# Fitting a helical minibinder to a DUF7674 protein

A surface that mixes hydrophobic side chains with lysines and arginines poses a double problem: a binder must cover the greasy parts without stranding the charges beside them. Such was the site on this DUF7674 domain-containing protein from Sphingobacterium nematocida. All structures and binding effects described here were computed, and none was measured.

Target sequence: MGTVKMETKIKNTLMQWIPGIQPASEDESDYDLLRRLACSCMDRIHIGTDEDLQWVEDIGKVVNLLYQSGNRYTKNAIENEFLSELIREECPASLKLHMALLPRELRKEYLKVILEN

Starting binder: PSAASRASWRALKRFLRREFEEIMAEGAANGGDSDEAEDEAMEKIMEIAIRVLAALEEAEEEEQ

Structure prediction before any mutation:
Amino acid sequence: MGTVKMETKIKNTLMQWIPGIQPASEDESDYDLLRRLACSCMDRIHIGTDEDLQWVEDIGKVVNLLYQSGNRYTKNAIENEFLSELIREECPASLKLHMALLPRELRKEYLKVILEN
Amino acid sequence: PSAASRASWRALKRFLRREFEEIMAEGAANGGDSDEAEDEAMEKIMEIAIRVLAALEEAEEEEQ
Repeated sequence: MGTVKMETKIKNTLMQWIPGIQPASEDESDYDLLRRLACSCMDRIHIGTDEDLQWVEDIGKVVNLLYQSGNRYTKNAIENEFLSELIREECPASLKLHMALLPRELRKEYLKVILEN
Repeated sequence: PSAASRASWRALKRFLRREFEEIMAEGAANGGDSDEAEDEAMEKIMEIAIRVLAALEEAEEEEQ
């Protein structure tokens, strides 16, 4: 059987809901894509306009939908790449801001990642 | 983030981890499912973190 080329649920969802998002190459993994998305969120947070923070909030909603509907692979990818990248700033002000921007369900997972690292 | 901010971060993490471990130990003594105990513990940690972050922000504003 030849495999019909299908993107993963992660890639399909992100490309559907986030304008302009595309894999950096045909071989980019879901993990790398999620980390790049988190980096984009961090860039927007650093800029800090209302529009940038709203974008981050919207991304959090998309990622949360993917998390809640996802299997263990999807949940692991979000935890290990997206949430872990947000944590790298390592300061309480960032924690407060991230919790305010993330949907409640994802806040719990974010805190778990903090405590495990 | 300043050196003081990173020190506050590490202290906050240590505090929350100790609280988490205490809550998990209480749940294990009750013989519950570890996944349910962890979920309940994380709900409590979220509440604690919100209160501690609010207090930390107030203390930092007064010192600044």

The 64-residue binder met the target with two helices. Helix 1 ran from target C91 and P92 to I114 and L115, while helix 2 crossed a stretch bearing K96, R104, K108 and K112. Throughout, residues numbered 64 or lower belong to the binder, and higher numbers to the target.

## Helix 2 and the basic patch

The first candidate changed S to N at position 5 and M to Q at position 46. S5 grazed target E90, C91 and P92, and M46 packed against R104 and L111. Together, the substitutions had no predicted effect on binding, and the starting design was kept. N5 remained peripheral, while Q46 lay against M99, R107 and L111, suggesting room for a polar tip among the arginines.

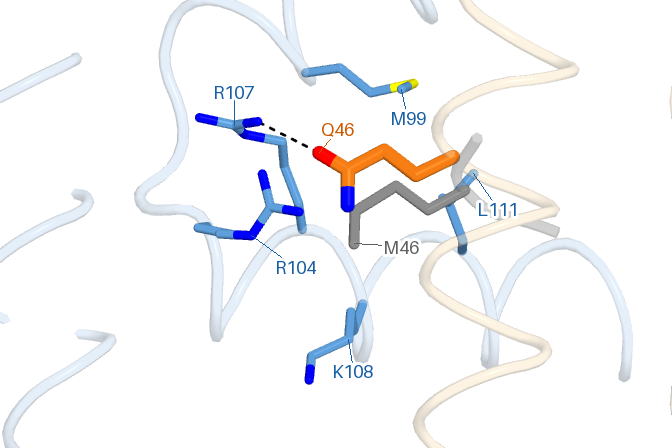
M to Q at position 46 beside target M99, R104, R107, K108 and L111, with the old side chain gray, the new one orange and target residues blue. The close-ups each come from a single predicted structure, whose polar contacts are dashed; some don't hold up in repeat predictions, and the text doesn't count them.

Next came M to L at position 46 alone, again replacing the contact with R104 and L111. The substitution was computed to be affinity-neutral and was not retained. Leucine reached M99, R107 and L111, apparently an even trade. Elsewhere, E38 gained a salt bridge to K112, and R17 lost its packing on L115.

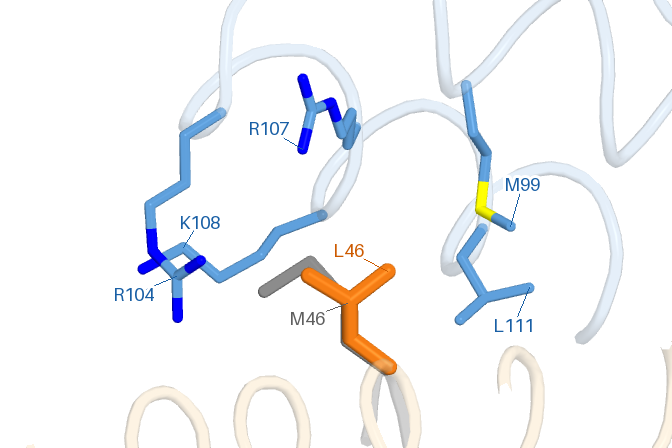
M to L at position 46, with target M99, R104, R107, K108 and L111.

The following candidate combined D to S at position 39 with M to L at position 42. D39 had no steady partner, whereas M42 touched K108, L111, K112 and L115. Predicted binding was tighter, making this the best design so far. S39 hydrogen-bonded to K108, L42 rested on K108 and K112, and E38 formed a salt bridge with K112. Better engagement of these lysines may have outweighed the lost leucine contacts, though neither substitution was tested alone.

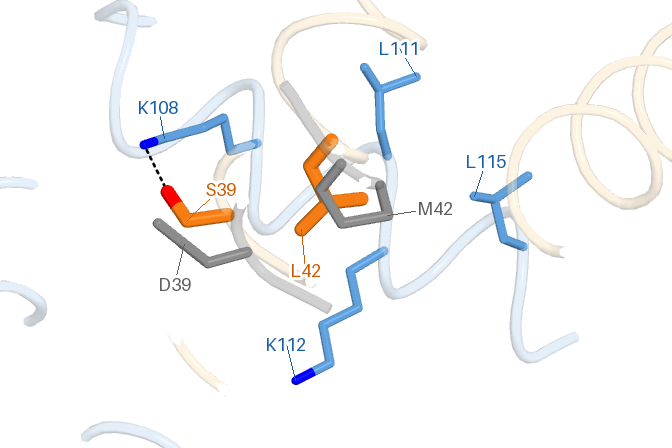
M to L at position 42 and D to S at position 39, with target K108, L111, K112 and L115.

L to Q at position 42 was then paired with I to L at position 50. L42 lay on the two lysines, and I50 brushed M99. The pair greatly weakened predicted binding and was discarded. No reliable complex emerged. Lysine has a long hydrocarbon stem, which glutamine may cover less well than leucine, but the reshaping at position 50 could also have mattered.

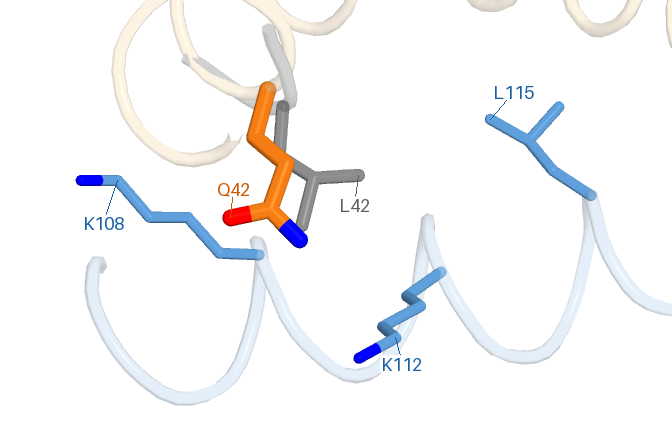
L to Q at position 42, with target K108, K112 and L115.

Another candidate carried E to Y at position 38 and M to Q at position 46. E38 paired with K112, and M46 now nestled among R104, R107, K108 and L111. Modelled binding was far weaker than that of the best design so far, with no dependable placement. Since Q46 had been tolerated earlier, suspicion fell on the lost salt bridge, although the surrounding sequence had changed in between.

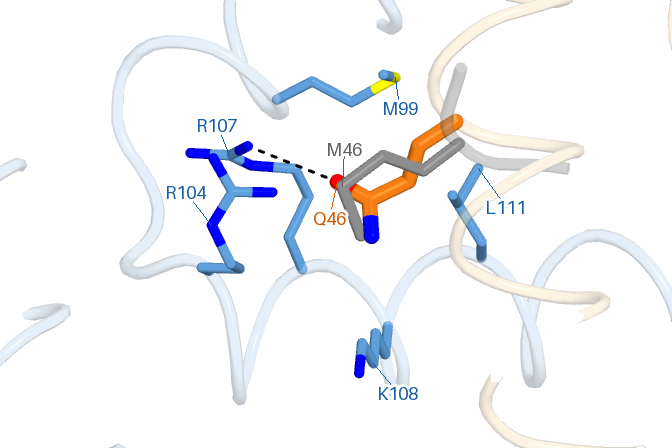
M to Q at position 46, with target M99, R104, R107, K108 and L111.

## The hydrophobic contacts and their borders

F to Y at position 20 came with L to E at position 53. F20 packed on target L115, and L53 on P92, L95 and K96. Expected affinity fell below that of the best design so far, and the binding geometry became uncertain. Both substitutions brought polar groups to greasy contacts, and burying a carboxylate near L95 was plausibly the greater cost.

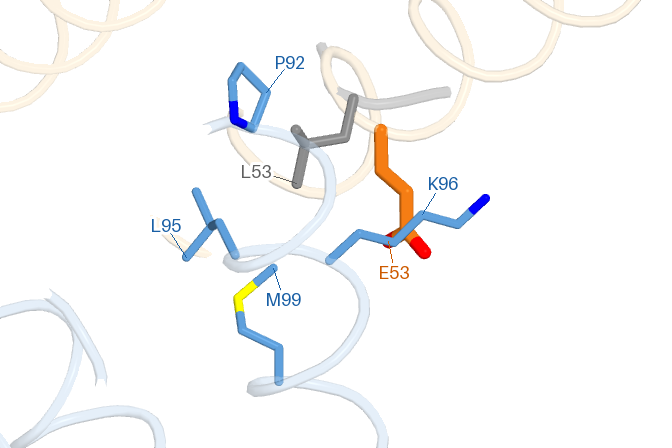
L to E at position 53, overlaid on the earlier design's pose, with target P92, L95, K96 and M99.

E to D at position 43 shortened a side chain that formed salt bridges with R104 and K108 and also packed on K108. In this binder, the substitution left predicted binding about the same, so E43 stayed. Aspartate preserved both salt bridges but lost the packing, suggesting that charge mattered more than length.

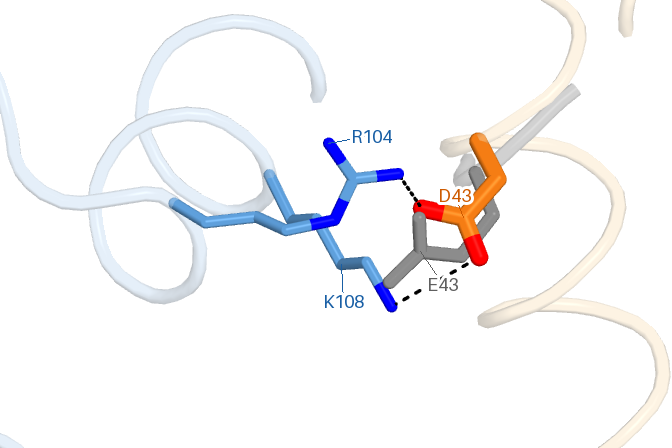
E to D at position 43, with target R104 and K108.

The next candidate joined F to I at position 20 with E to D at position 47. F20 covered L115, while E47 only skirted R104. The combination was predicted to reduce affinity sharply, and it could not be placed with confidence. Isoleucine lacks the reach of the aromatic ring, and both replacements favor helices less, so packing or helix stability may have suffered.

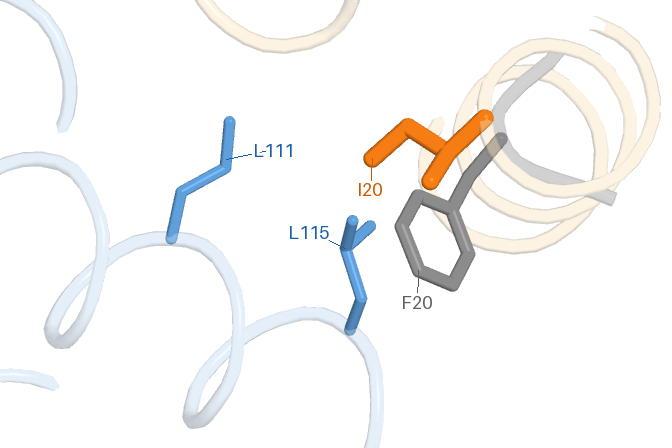
F to I at position 20, with target L111 and L115.

P to V at position 1 accompanied L to I at position 16. P1, ahead of helix 1, lightly touched E89, and L16 lightly touched L115. This candidate was modelled as far looser, without a trustworthy pose. Such faint contacts did not explain the loss, though branching close to the backbone at position 16 might have disturbed the helix.

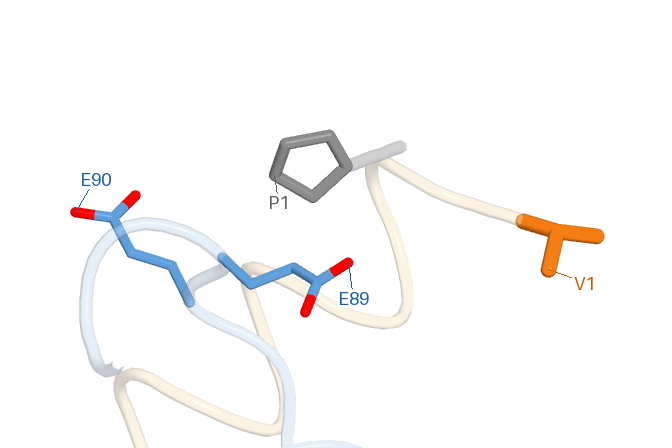
P to V at position 1, overlaid on the earlier design's pose, with target E89 and E90.

P to S at position 1 was tried with R to T at position 17. P1 grazed E89, while R17 packed on L115 and hydrogen-bonded to its backbone. The pair had no appreciable effect on computed binding and was left behind. S1 had no steady partner and T17 scarcely reached L115, so the original contacts appeared dispensable.

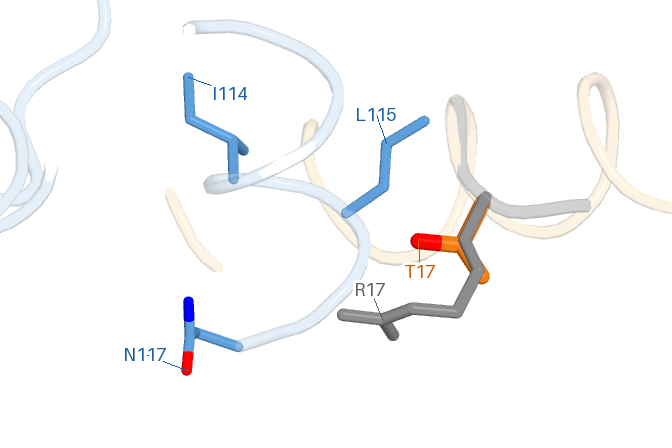
R to T at position 17, with target I114, L115 and N117.

L to V at position 16 and A to V at position 49 altered residues at the margins of L115 and M99, respectively. Predicted binding was weaker than that of the best design so far, and no clear pose was found. Both candidates with a beta-branched residue at position 16 had now lost ground, hinting at a structural role for leucine, though crowding at position 49 was also possible.

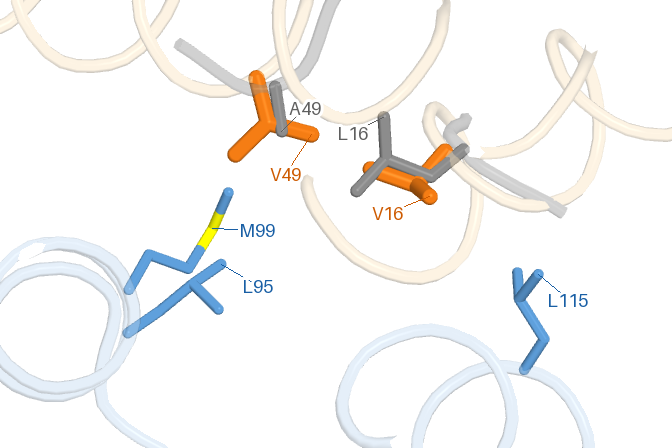
A to V at position 49 and L to V at position 16, with target L95, M99 and L115.

## Around the target's last helix

E to W at position 38 was combined with M to S at position 46. These replaced the partner of K112 and the side chain spanning R104, R107, K108 and L111. Computed affinity dropped, and the complex was poorly defined. Tryptophan could not supply the salt bridge, and serine was probably too short to fill the methionine's space. Either could account for the decline.

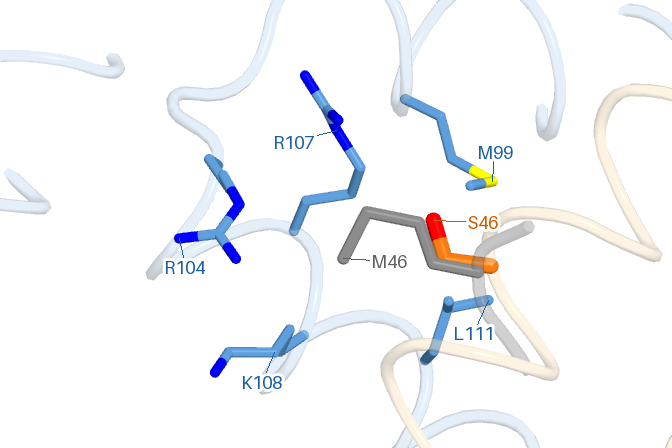
M to S at position 46, with target M99, R104, R107, K108 and L111.

The next substitutions were K to L at position 13 and L to E at position 42. K13 packed on I114 and hydrogen-bonded to the backbone of N117, while L42 covered K108 and K112. They severely impaired predicted binding, leaving no credible pose. Leucine at position 13 could not donate the side-chain hydrogen bond. Glutamate might seem suited to two lysines, but, like glutamine earlier, it may have served their hydrocarbon stems poorly.

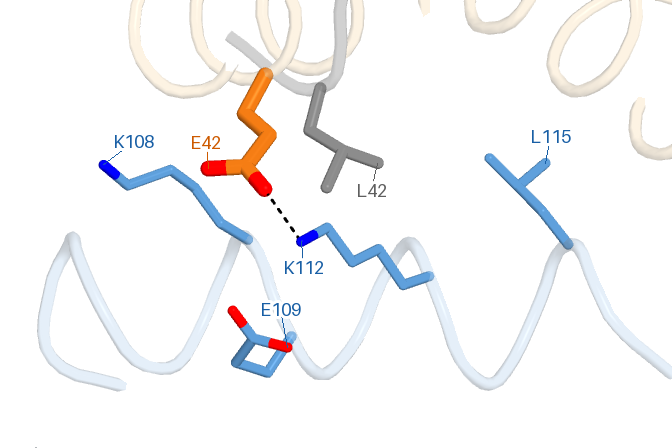
L to E at position 42, with target K108, E109, K112 and L115.

R to W at position 17 was examined alone, replacing the arginine that lay on L115 and bonded to its backbone. The model rated it affinity-reducing, and R17 stayed. Tryptophan kept the packing but lost the hydrogen bond. Because threonine had been tolerated without that bond, the bulky ring seemed the likelier problem.

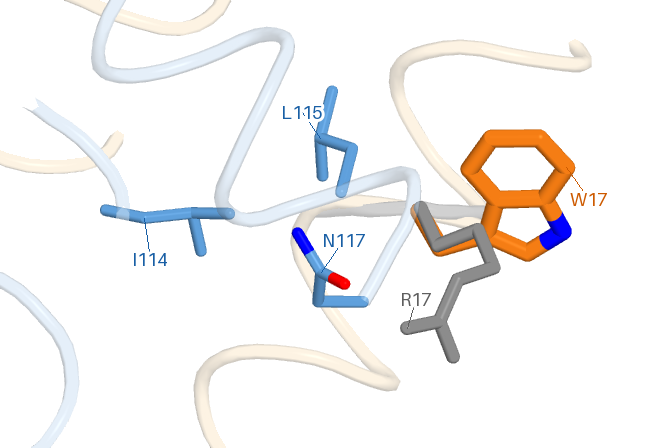
R to W at position 17, with target I114, L115 and N117.

## Around target P92 and K96

S to D at position 5 changed a residue that only skimmed E90, C91 and P92. Predicted binding was tighter, and this became the best design so far. D5 packed against C91. Aspartate near the start of a helix also complements the helix dipole, which may explain why it helped when the candidate with uncharged asparagine had not.

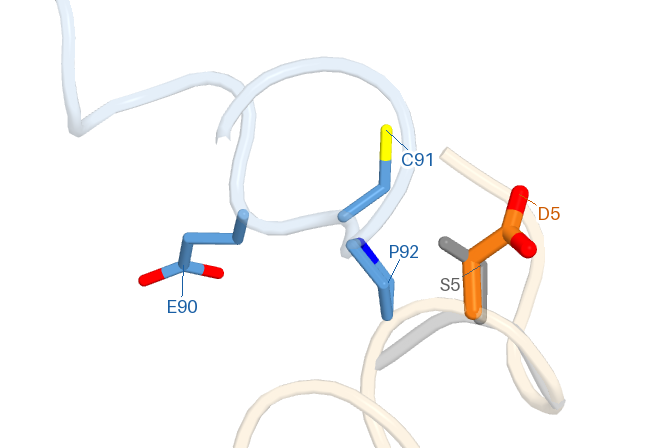
S to D at position 5, with target E90, C91 and P92.

E to I at position 57 replaced a glutamate that both lay along K96 and formed a salt bridge with it. The substitution weakened modelled binding and was dropped. Isoleucine hardly reached K96, apparently giving up the charge pair without gaining packing in return.

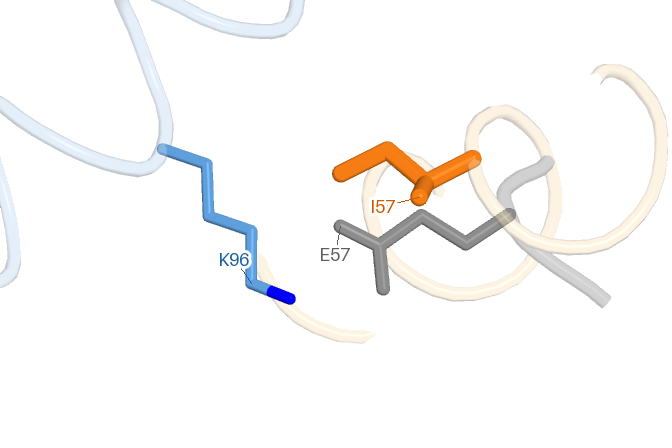
E to I at position 57, with target K96.

W to Y at position 9 was then paired with E to F at position 57. W9 touched E90, C91, P92, L95 and I114, and E57 paired with K96. Expected binding was far stronger, and both substitutions were carried forward. Y9 kept those contacts except I114, while F57 spread over P92, A93 and K96. K13 also gained packing on N117, and L56 on P92. The smaller ring at position 9 may have let the helices settle closer, but the credit could not be divided.

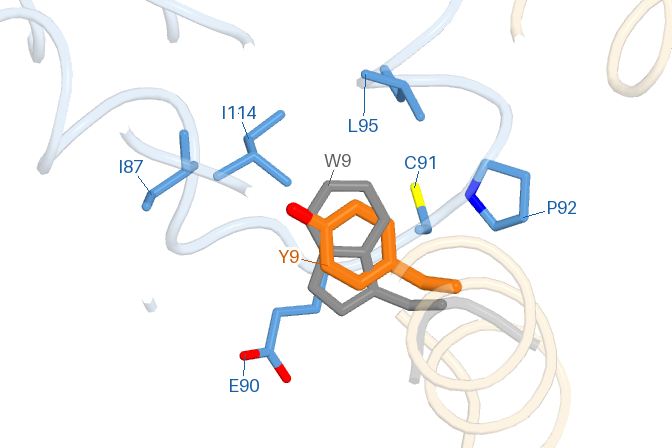
W to Y at position 9, with target I87, E90, C91, P92, L95 and I114.

I to V at position 45 came with A to D at position 54. I45 brushed L115, and A54 had no steady contact. Computed affinity stood level with that of the best design so far, so neither was kept. D54 formed a salt bridge with K96, and V45 and L42 gained packing on L111 as M46 lost it. The new contacts evidently brought no net benefit.

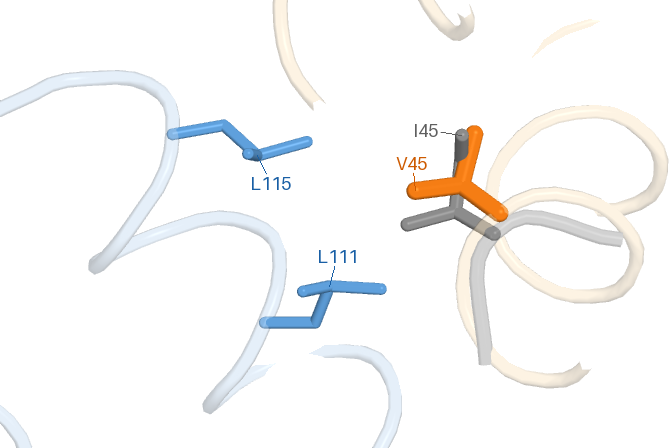
I to V at position 45, with target L111 and L115.

L to I at position 12 was combined with F to E at position 57. L12 grazed L95, and F57 covered P92, A93 and K96. The pair improved predicted binding and was retained. I12 packed on P92, and E57 recovered its salt bridge with K96. This arrangement may have satisfied both the proline and the lysine, and it showed that F57 was not essential.

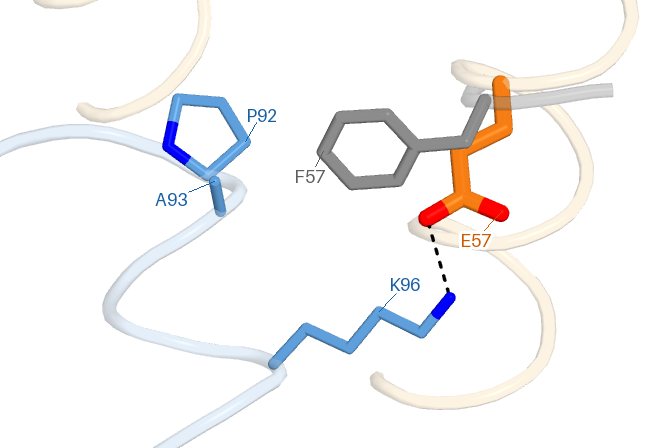
F to E at position 57, with target P92, A93 and K96.

## What the target wants

That last candidate was the best overall, with a confidently modelled interface and far stronger predicted binding than the start. It carried D5, Y9, I12, S39 and L42.

Final binder: PSAADRASYRAIKRFLRREFEEIMAEGAANGGDSDEAESEALEKIMEIAIRVLAALEEAEEEEQ

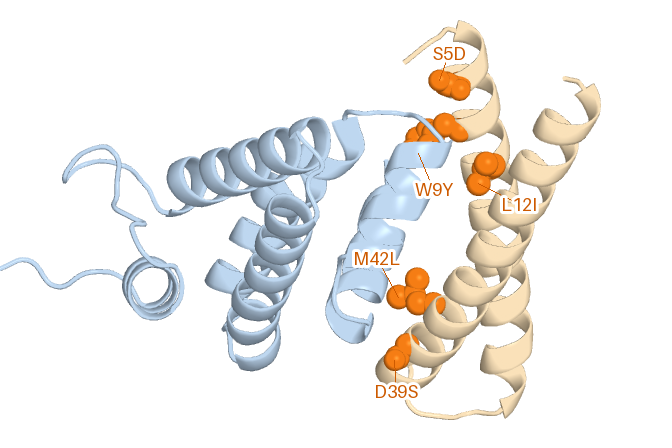
The final complex, with the target pale blue, the binder pale orange and side chains that differ from the start shown as orange spheres.

The predictions favor close packing around target C91, P92 and L95, supplied by binder D5, Y9, I12, L53 and L56. At the other end, they favor F20 against L115 and K13 reaching I114 and N117. The basic patch appears to want two kinds of partner: hydrophobic L42 and a medium-sized residue at position 46 against the stems, and acids at positions 38 and 43, with S39, for the charged tips. Glutamate at position 57 suits K96.

The predictions argue against tryptophan at position 17 and isoleucine at position 57. Less certainly, since these came only in pairs, they disfavor polar residues at positions 42 and 53, aromatics at position 38, serine at position 46, beta-branching at position 16, and replacing K13 or F20.